The target is an RNA polymerase sigma factor 70 region 4 type 2 domain-containing protein from Alphaproteobacteria.

Target sequence: MTASSAADGPIGNEGGCGDPADPPCDFDDAELEAILREFIGTLIGLLQPHCAEVVWRAEILDQTPPEIAQEMKLSERTVTERLRAGRSALLHLVMMTLQPPSEA

Starting minibinder: PISRAILLAAIVRAAFAIAVRLLASGGVSLREAKREIWSEMSPESRRSYYRIMRAARSGRPPDDEELEEDARRFVQDAYEAYEELEREQ

Predicted structure:
Amino acid sequence: MTASSAADGPIGNEGGCGDPADPPCDFDDAELEAILREFIGTLIGLLQPHCAEVVWRAEILDQTPPEIAQEMKLSERTVTERLRAGRSALLHLVMMTLQPPSEA
Amino acid sequence: PISRAILLAAIVRAAFAIAVRLLASGGVSLREAKREIWSEMSPESRRSYYRIMRAARSGRPPDDEELEEDARRFVQDAYEAYEELEREQ
Repeated sequence: MTASSAADGPIGNEGGCGDPADPPCDFDDAELEAILREFIGTLIGLLQPHCAEVVWRAEILDQTPPEIAQEMKLSERTVTERLRAGRSALLHLVMMTLQPPSEA
Repeated sequence: PISRAILLAAIVRAAFAIAVRLLASGGVSLREAKREIWSEMSPESRRSYYRIMRAARSGRPPDDEELEEDARRFVQDAYEAYEELEREQ
């Protein structure tokens, strides 16, 4: 994500991240990435155990579904199903963390 | 202590990444899923994202309540975008 360029800055769309209408590109923000991973890791602990393990391997350890399947001795279909269920539950947990405390 | 703006930035990035990975599990690439989710989201949600990122980078957030509303809108819209796109698959 870049601010508006100066008058002498290059303006190409090389690399695919520079147009505000395009999806965001997040380069080299190690502090934000560490905070994001800690936040997500905390929420993963609230998932059902079978979902939690596959989601942890995918989101924290950056394993691919074939790698997870091999290590956990599961079919790739089972891994994919658990990832979908776990990620959906995780997104609901994220939404819950943003609810105002006095909403009721 | 981490500023609230930085935490909200991490939260909206996480929600977007999760929605993208949910859609991509349906068979499209991560790059394509990212573009589809973002395109389905409202212009107001896209602006909310950038307001949060700007607040996080400046270290001086605007009104905390306004930024909280931006984050809620963004995350809700990302979820709804995923559901709408999944229904179309």

Nothing here is measured: all structures and outcomes are computed predictions.

Suppose we introduce I2V, L22R, Y50V and Q76M into the starting binder. What happens to binding?

Result: Predicted binding drops sharply, so the starting design remains the current lead. The mutant cannot be placed reliably on the target. Binder L22 originally rests against target R84 and R87, where another arginine may be repelled, but the other mutations could also contribute.

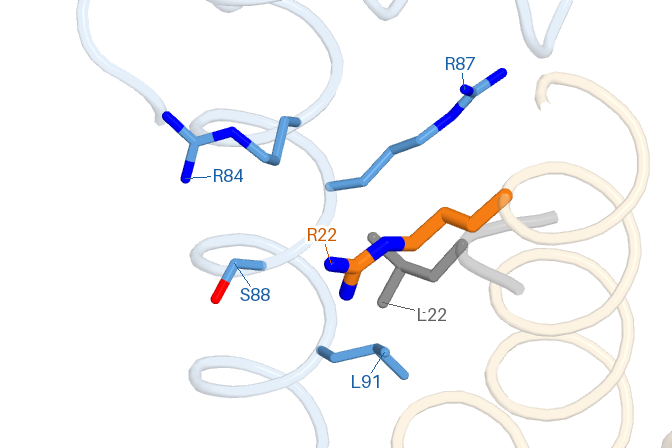
L22R near target R84, R87, S88 and L91, with the old side chain gray, the new one orange and target residues blue. Throughout, dashed lines are the polar contacts of just the one model drawn; the text counts only contacts that most of the models share.

Is the mutant with I6V, R13A, M53L and Q76E a stronger or weaker binder than the current lead?

Result: Weaker, by prediction. In the binder's first helix, R13A removes the long side chain lying against target L32. Binder L53 picks up target F27, while binder R35 loses target P23. The lost packing may outweigh the gain.

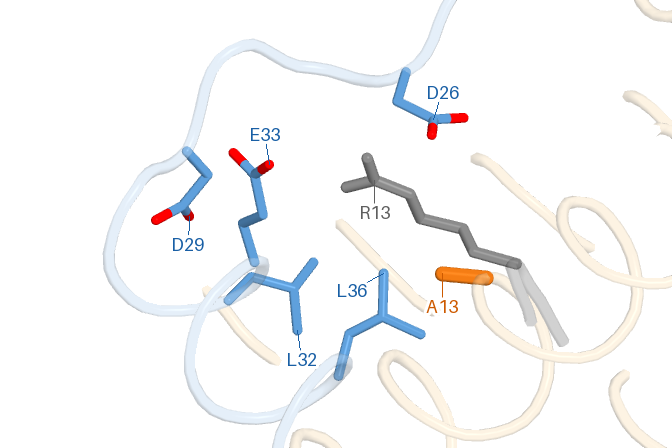
R13A with target D26, D29, L32, E33 and L36.

Could R13K and L22E cost the binder some of its grip?

Result: Yes, the modelled grip loosens greatly. Binder K13 keeps target L32 and adds L36, and binder E22 still meets target R84 and R87, though binder Y79 loses target H92. These contacts hardly explain so large a drop, especially as glutamate would seem to suit arginine neighbors.

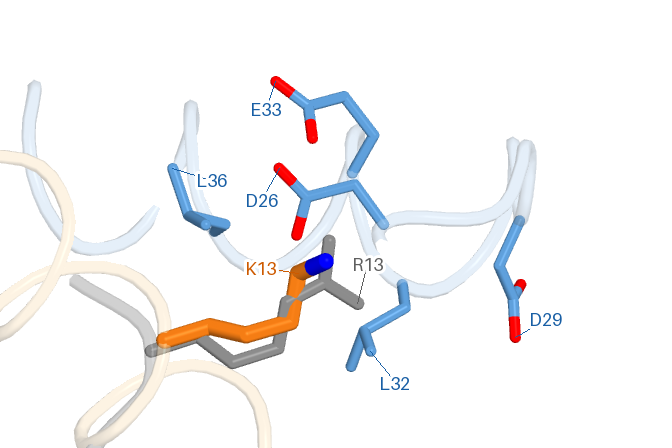
R13K beside target L32 and L36 and the acidic D26, D29 and E33.

How would A10T, R13M, A19L and A71I change the interaction with the target?

Result: They are predicted to weaken it. Binder T10 adds target F39, binder M13 adds target F27 and L36, and binder L19 settles against target L91. Yet R72 and V75, in the binder's fourth helix, lose target P100 and V94 respectively. Extra bulk in one place may disturb the fit in another.

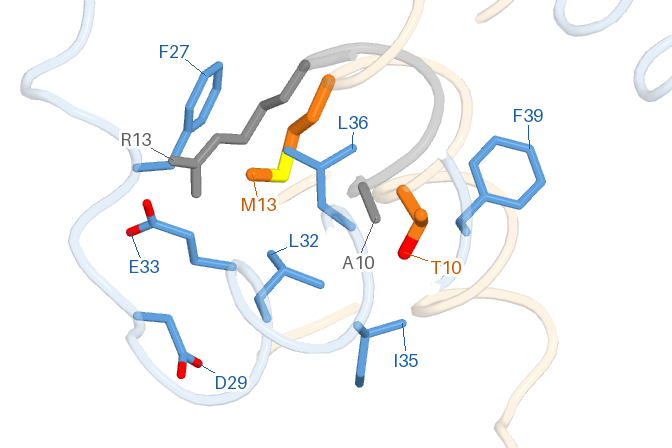
R13M and A10T among target F27, L32, I35, L36 and F39.

With L22Q and S58T, does the binder become less sticky toward the target?

Result: Yes, far less sticky in the prediction. Binder Q22 keeps leucine's neighbors and adds hydrogen bonds to target S88 and the R84 backbone. Binder position 58 makes no lasting contact either way, and binder Y79 loses target H92. The contacts leave the size of the loss unexplained.

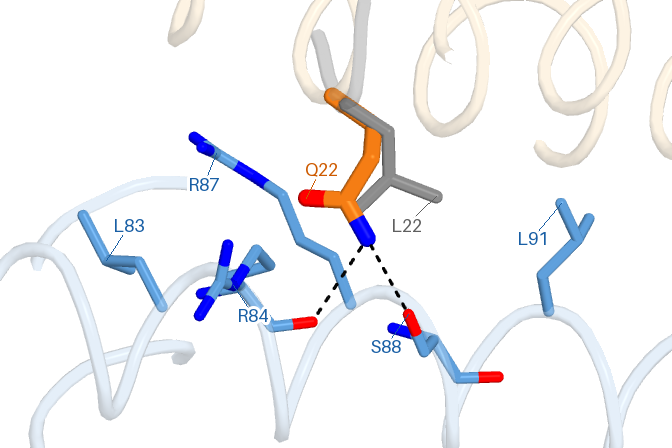
L22Q with target L83, R84, R87, S88 and L91.

Say we make I6Q and V12I. What happens to binding?

Result: Predicted binding increases, and this mutant becomes the current lead. Binder I6 only grazes target L32 and I35, whereas Q6 hydrogen-bonds to target E31. An amide plausibly suits this acidic neighbor better than a hydrocarbon does. Binder position 12 stays off the interface, though V12I could matter within the fold.

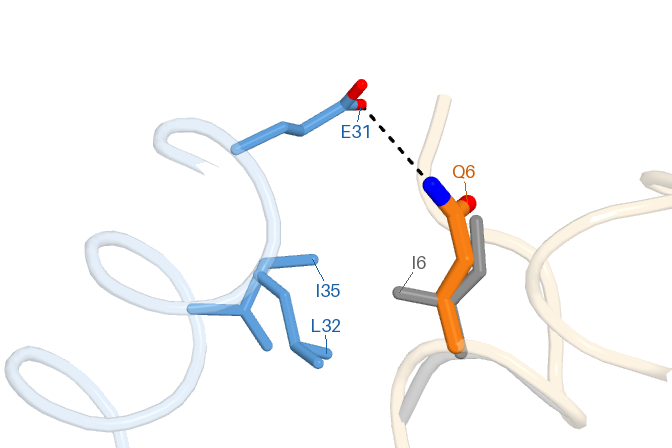
I6Q beside target E31, L32 and I35.

Does the mutant with I18L and S39Q bind more strongly or more weakly than the current lead?

Result: Much more weakly, as computed. Binder L18 keeps target R87 and L90 and adds L91, while binder Q39 just skims target A21. Elsewhere, binder F16 loses target P24, and binder K34 loses a salt bridge to target D26. Leucine's different branching may alter how the first helix sits.

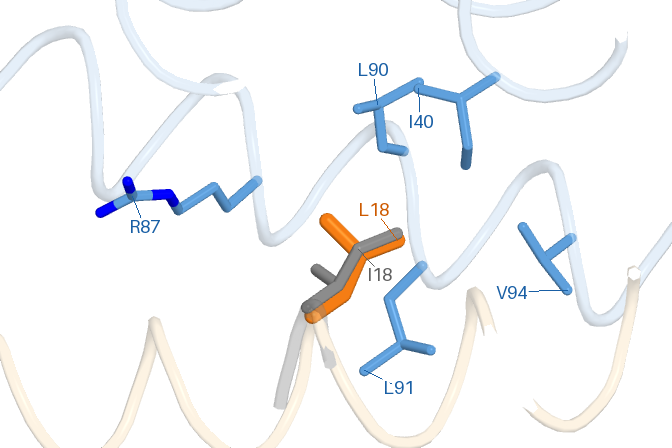
I18L among target I40, R87, L90, L91 and V94.

Could I2P, A10V, R13E and Y50R loosen the binder's hold?

Result: No, the predicted hold tightens, and all four mutations join the current lead. Binder V10 keeps target I35 and L36 and reaches F39, plausibly filling this hydrophobic patch better. Binder E13 trades target L32 for F27, despite the like charge of target D26 nearby. Binder P2 retains target I35, binder R50 eases off target P20, and binder M53 gains target F27. No single mutation can claim the gain.

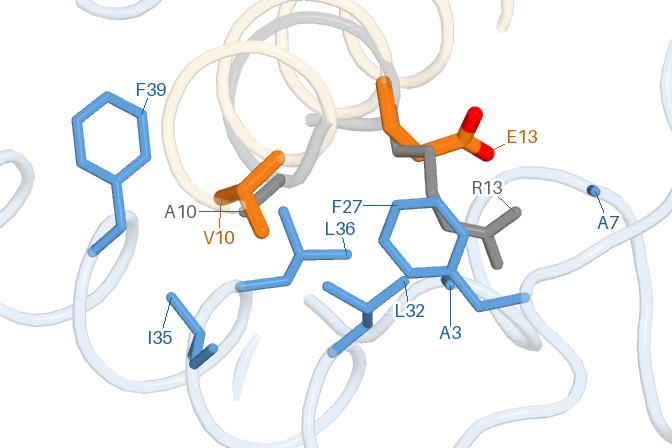
A10V and R13E with target F27, L32, I35, L36 and F39.

What would Q6N, A17V, A71F and Y79S do to the interaction?

Result: They would weaken it greatly, by prediction. Binder Y79 spans target L91, H92 and M95, but serine reaches only M95. Shortening binder Q6 loses target L32, while binder F71 meets target L98 just as alanine does. The binder shifts position, perhaps because bulk is redistributed along its fourth helix.

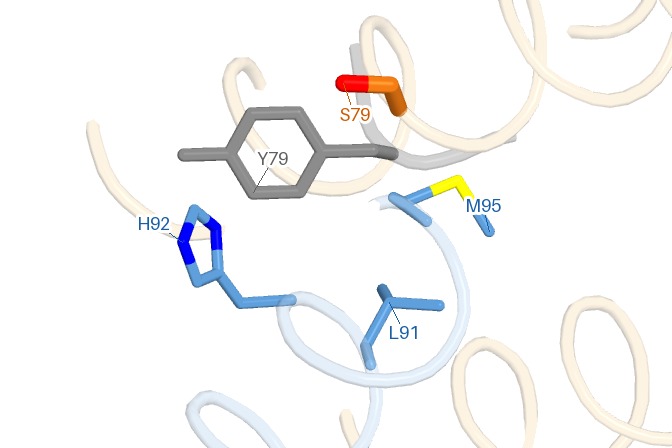
Y79S opposite target L91, H92 and M95.

Do A19M and L22Q make the binder less sticky?

Result: No, it is predicted to be about equally sticky, and neither mutation is kept. Binder M19 reaches target L91, which alanine does not, and binder Q22 again hydrogen-bonds to target S88 and the R84 backbone. L22Q fares much better here than alongside S58T, so methionine or the intervening changes to the lead may compensate.

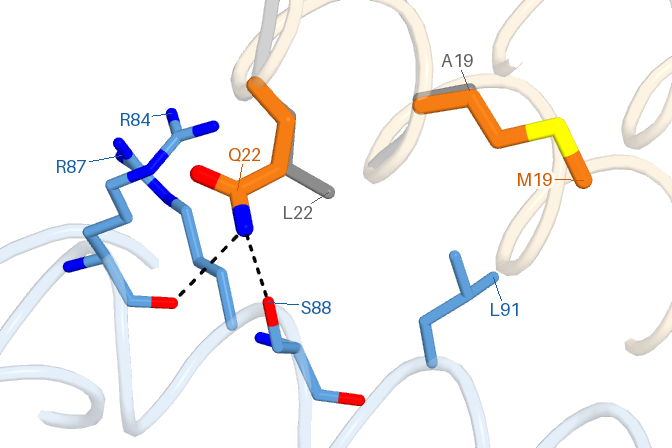
L22Q and A19M near target R84, R87, S88 and L91.

If we introduce L8R and R31M, what happens to binding?

Result: Predicted binding stays put, as does the current lead. L8R gives up a faint contact with target L98, and R31M, in the binder's second helix, removes a salt bridge to target E14. That bridge may be dispensable, or offset as binder Q6 regains its hydrogen bond to target E31.

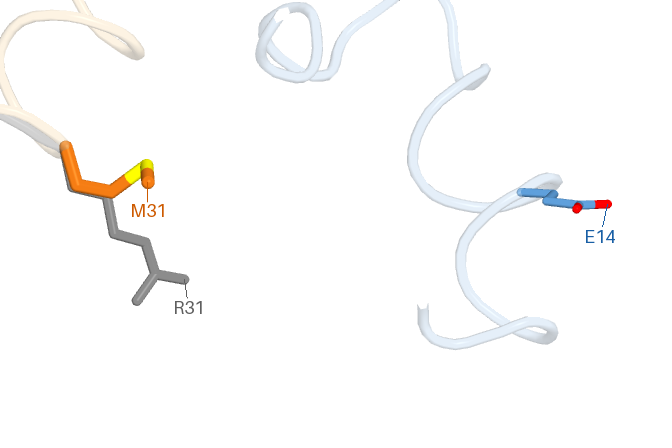
R31M with target E14.

Is the mutant carrying I18H and R21D stronger or weaker than the current lead?

Result: Far weaker in the prediction, with no dependable bound arrangement. In the lead, binder I18 nestles against target R87, L90 and L91, and binder R21 forms a salt bridge with target E59. A polar ring among leucines and an acid facing an acid are both plausible causes.

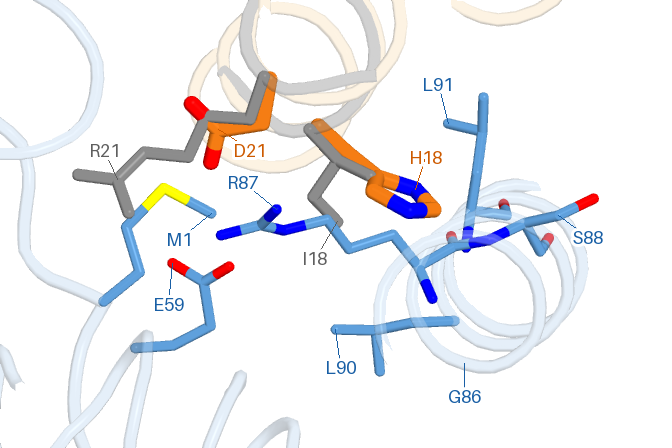
R21D and I18H, laid onto the earlier design's pose, with target E59, R87, L90 and L91.

Might E13D, A14I, L22E and R72Q cost the binder some grip?

Result: Yes, the computed grip loosens severely, and the mutant's placement is uncertain. In the lead, binder A14 fits against target F39, I40 and V94, where isoleucine may be too large. Binder R72's hydrogen bond to the target L98 backbone is also at risk, but the cause cannot be isolated.

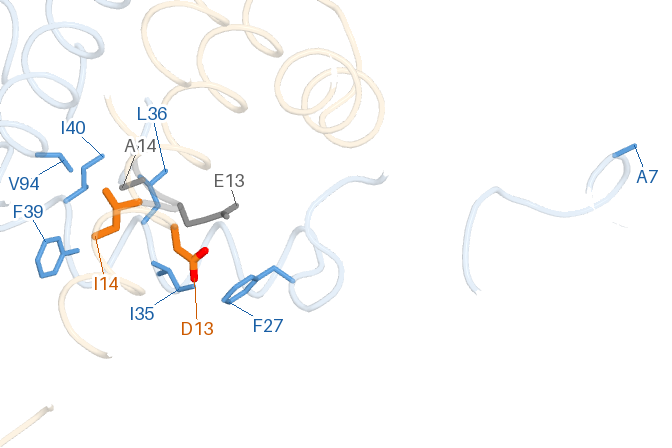
A14I and E13D with target F27, L36, F39, I40 and V94.

How would R35Y and R72W affect the interaction?

Result: They likely wouldn't change it, by prediction, and neither is carried forward. Binder W72 loses arginine's hydrogen bond to the target L98 backbone but spreads across target L98 through P101. Binder Y35 sits more firmly on target P23. Rings lying against prolines may make up for the missing bond.

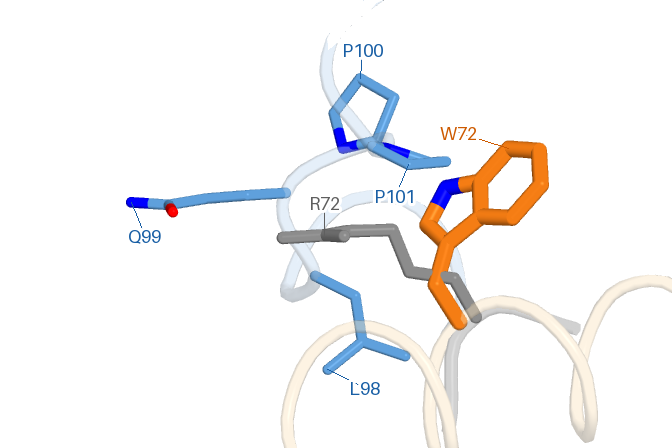
R72W along target L98, Q99, P100 and P101.

With V10I, R31K, K34R and W38F, does the binder lose stickiness?

Result: Yes, it is modelled as much less sticky. Binder F38 still covers the target loop around P23, but W38F and K34R remove hydrogen bonds to the target backbone at D22 and P24. R31K loses the salt bridge to target E14. Binder I10 leaves target F39 and gains F27 and L32. Individually conservative swaps may add up to a poor fit.

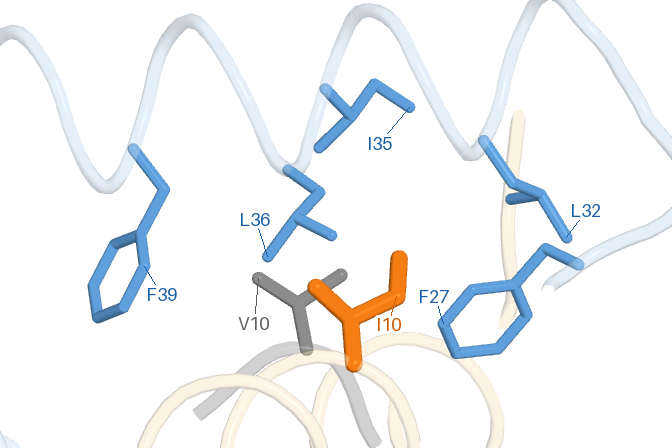
V10I among target F27, L32, I35, L36 and F39.

Suppose the mutations are I18V and L22D. What happens to binding?

Result: Predicted binding falls steeply. Binder V18 keeps isoleucine's partners, while binder D22 forms a salt bridge with target R87 but leaves R84. Binder R21 also loses its packing against target E59 and R87. The new charge pair seems a poor exchange for the surface that longer side chains cover.

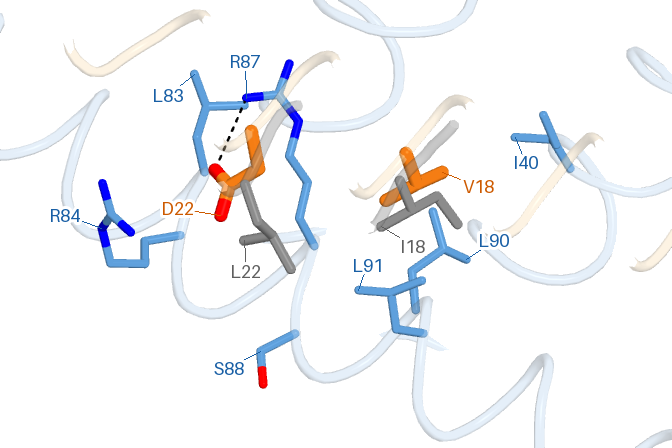
I18V and L22D with target R84, R87, L90 and L91.

Do R4Y, R21W, R35V and W38V give a stronger or weaker binder than the current lead?

Result: A far weaker one, as predicted. Binder V38 no longer holds target D22, P23 and P24, and binder K34 loses target P23 too. Binder W21 replaces the salt bridge to target E59 with a hydrogen bond and reaches target L36, I40 and L90. The binder shifts, possibly both released from the loop and pushed by the new ring.

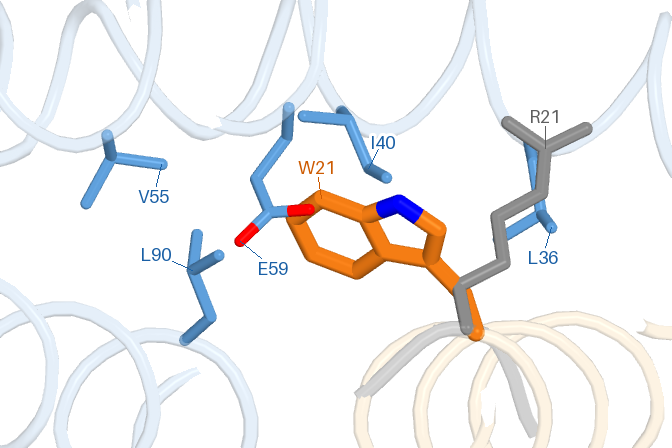
R21W, with the old binder laid onto the new pose, near target L36, I40, E59 and L90.

Could A15V and A17L weaken the binder's grip?

Result: No, the expected grip stays about as before, and the current lead stands. Binder V15 turns glancing contacts with target L91 and V94 into closer packing, while binder L17 trades a faint touch on target M1 for one on L36. These positions appear to accept extra bulk without benefiting from it.

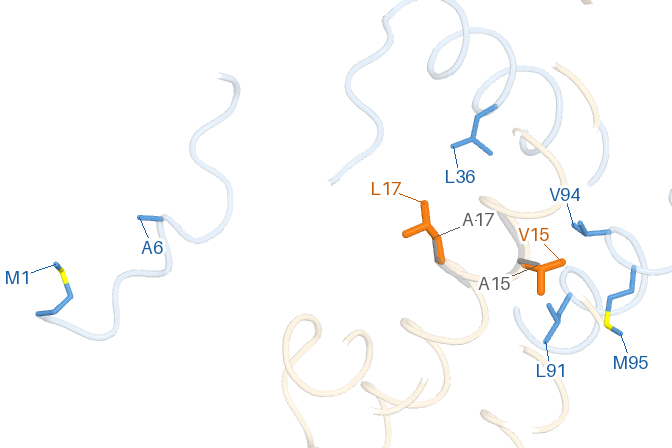
A15V and A17L with target M1, L36, L91 and V94.

The best design overall combines I6Q and V12I with I2P, A10V, R13E and Y50R. It is predicted to bind far better than the start, with a confidently modelled interface.

Final sequence: PPSRAQLLAVIIEAAFAIAVRLLASGGVSLREAKREIWSEMSPESRRSYRRIMRAARSGRPPDDEELEEDARRFVQDAYEAYEELEREQ

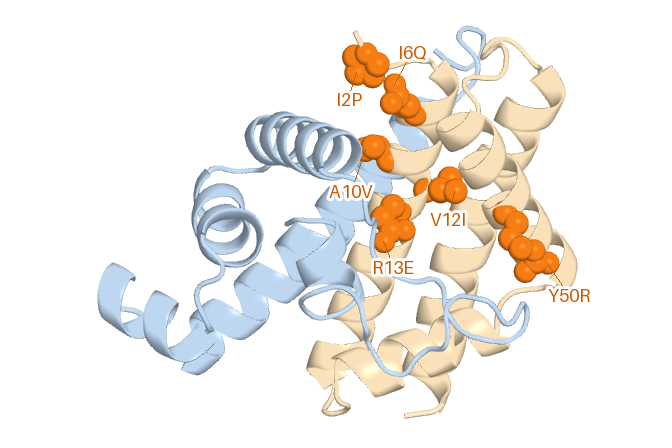
The whole final complex, target pale blue and binder pale orange, with side chains that differ from the start as orange spheres.

So what does this target want from a binder? The predictions favor closely sized hydrophobic side chains along the binder's first helix: V10 and I11 around target F39, a small A14 against target I40 and V94, and I18 against target L90 and L91. Beside them, they favor binder R21 paired with target E59, and binder L22 against target R84 and R87, although glutamine is tolerated there in one combination. Polar Q6 and E13 appear to suit the same helix, but like V10 they arrive with other mutations, so their own contributions are uncertain.

On the binder's second helix, the predictions favor W38 and K34, which both cover the target's proline-rich loop and hydrogen-bond to its backbone. On the fourth, they favor a broad aromatic Y79 over target L91, H92 and M95, with binder A71, V75 and a large residue at 72 around target L98.

The predictions argue against a charge at binder position 22, replacing I18 or R21, enlarging A14, and shrinking W38 or Y79, though each warning rests on combined mutations. They also discourage judging a mutant by its new contacts alone, since gains at one site often come with losses at another.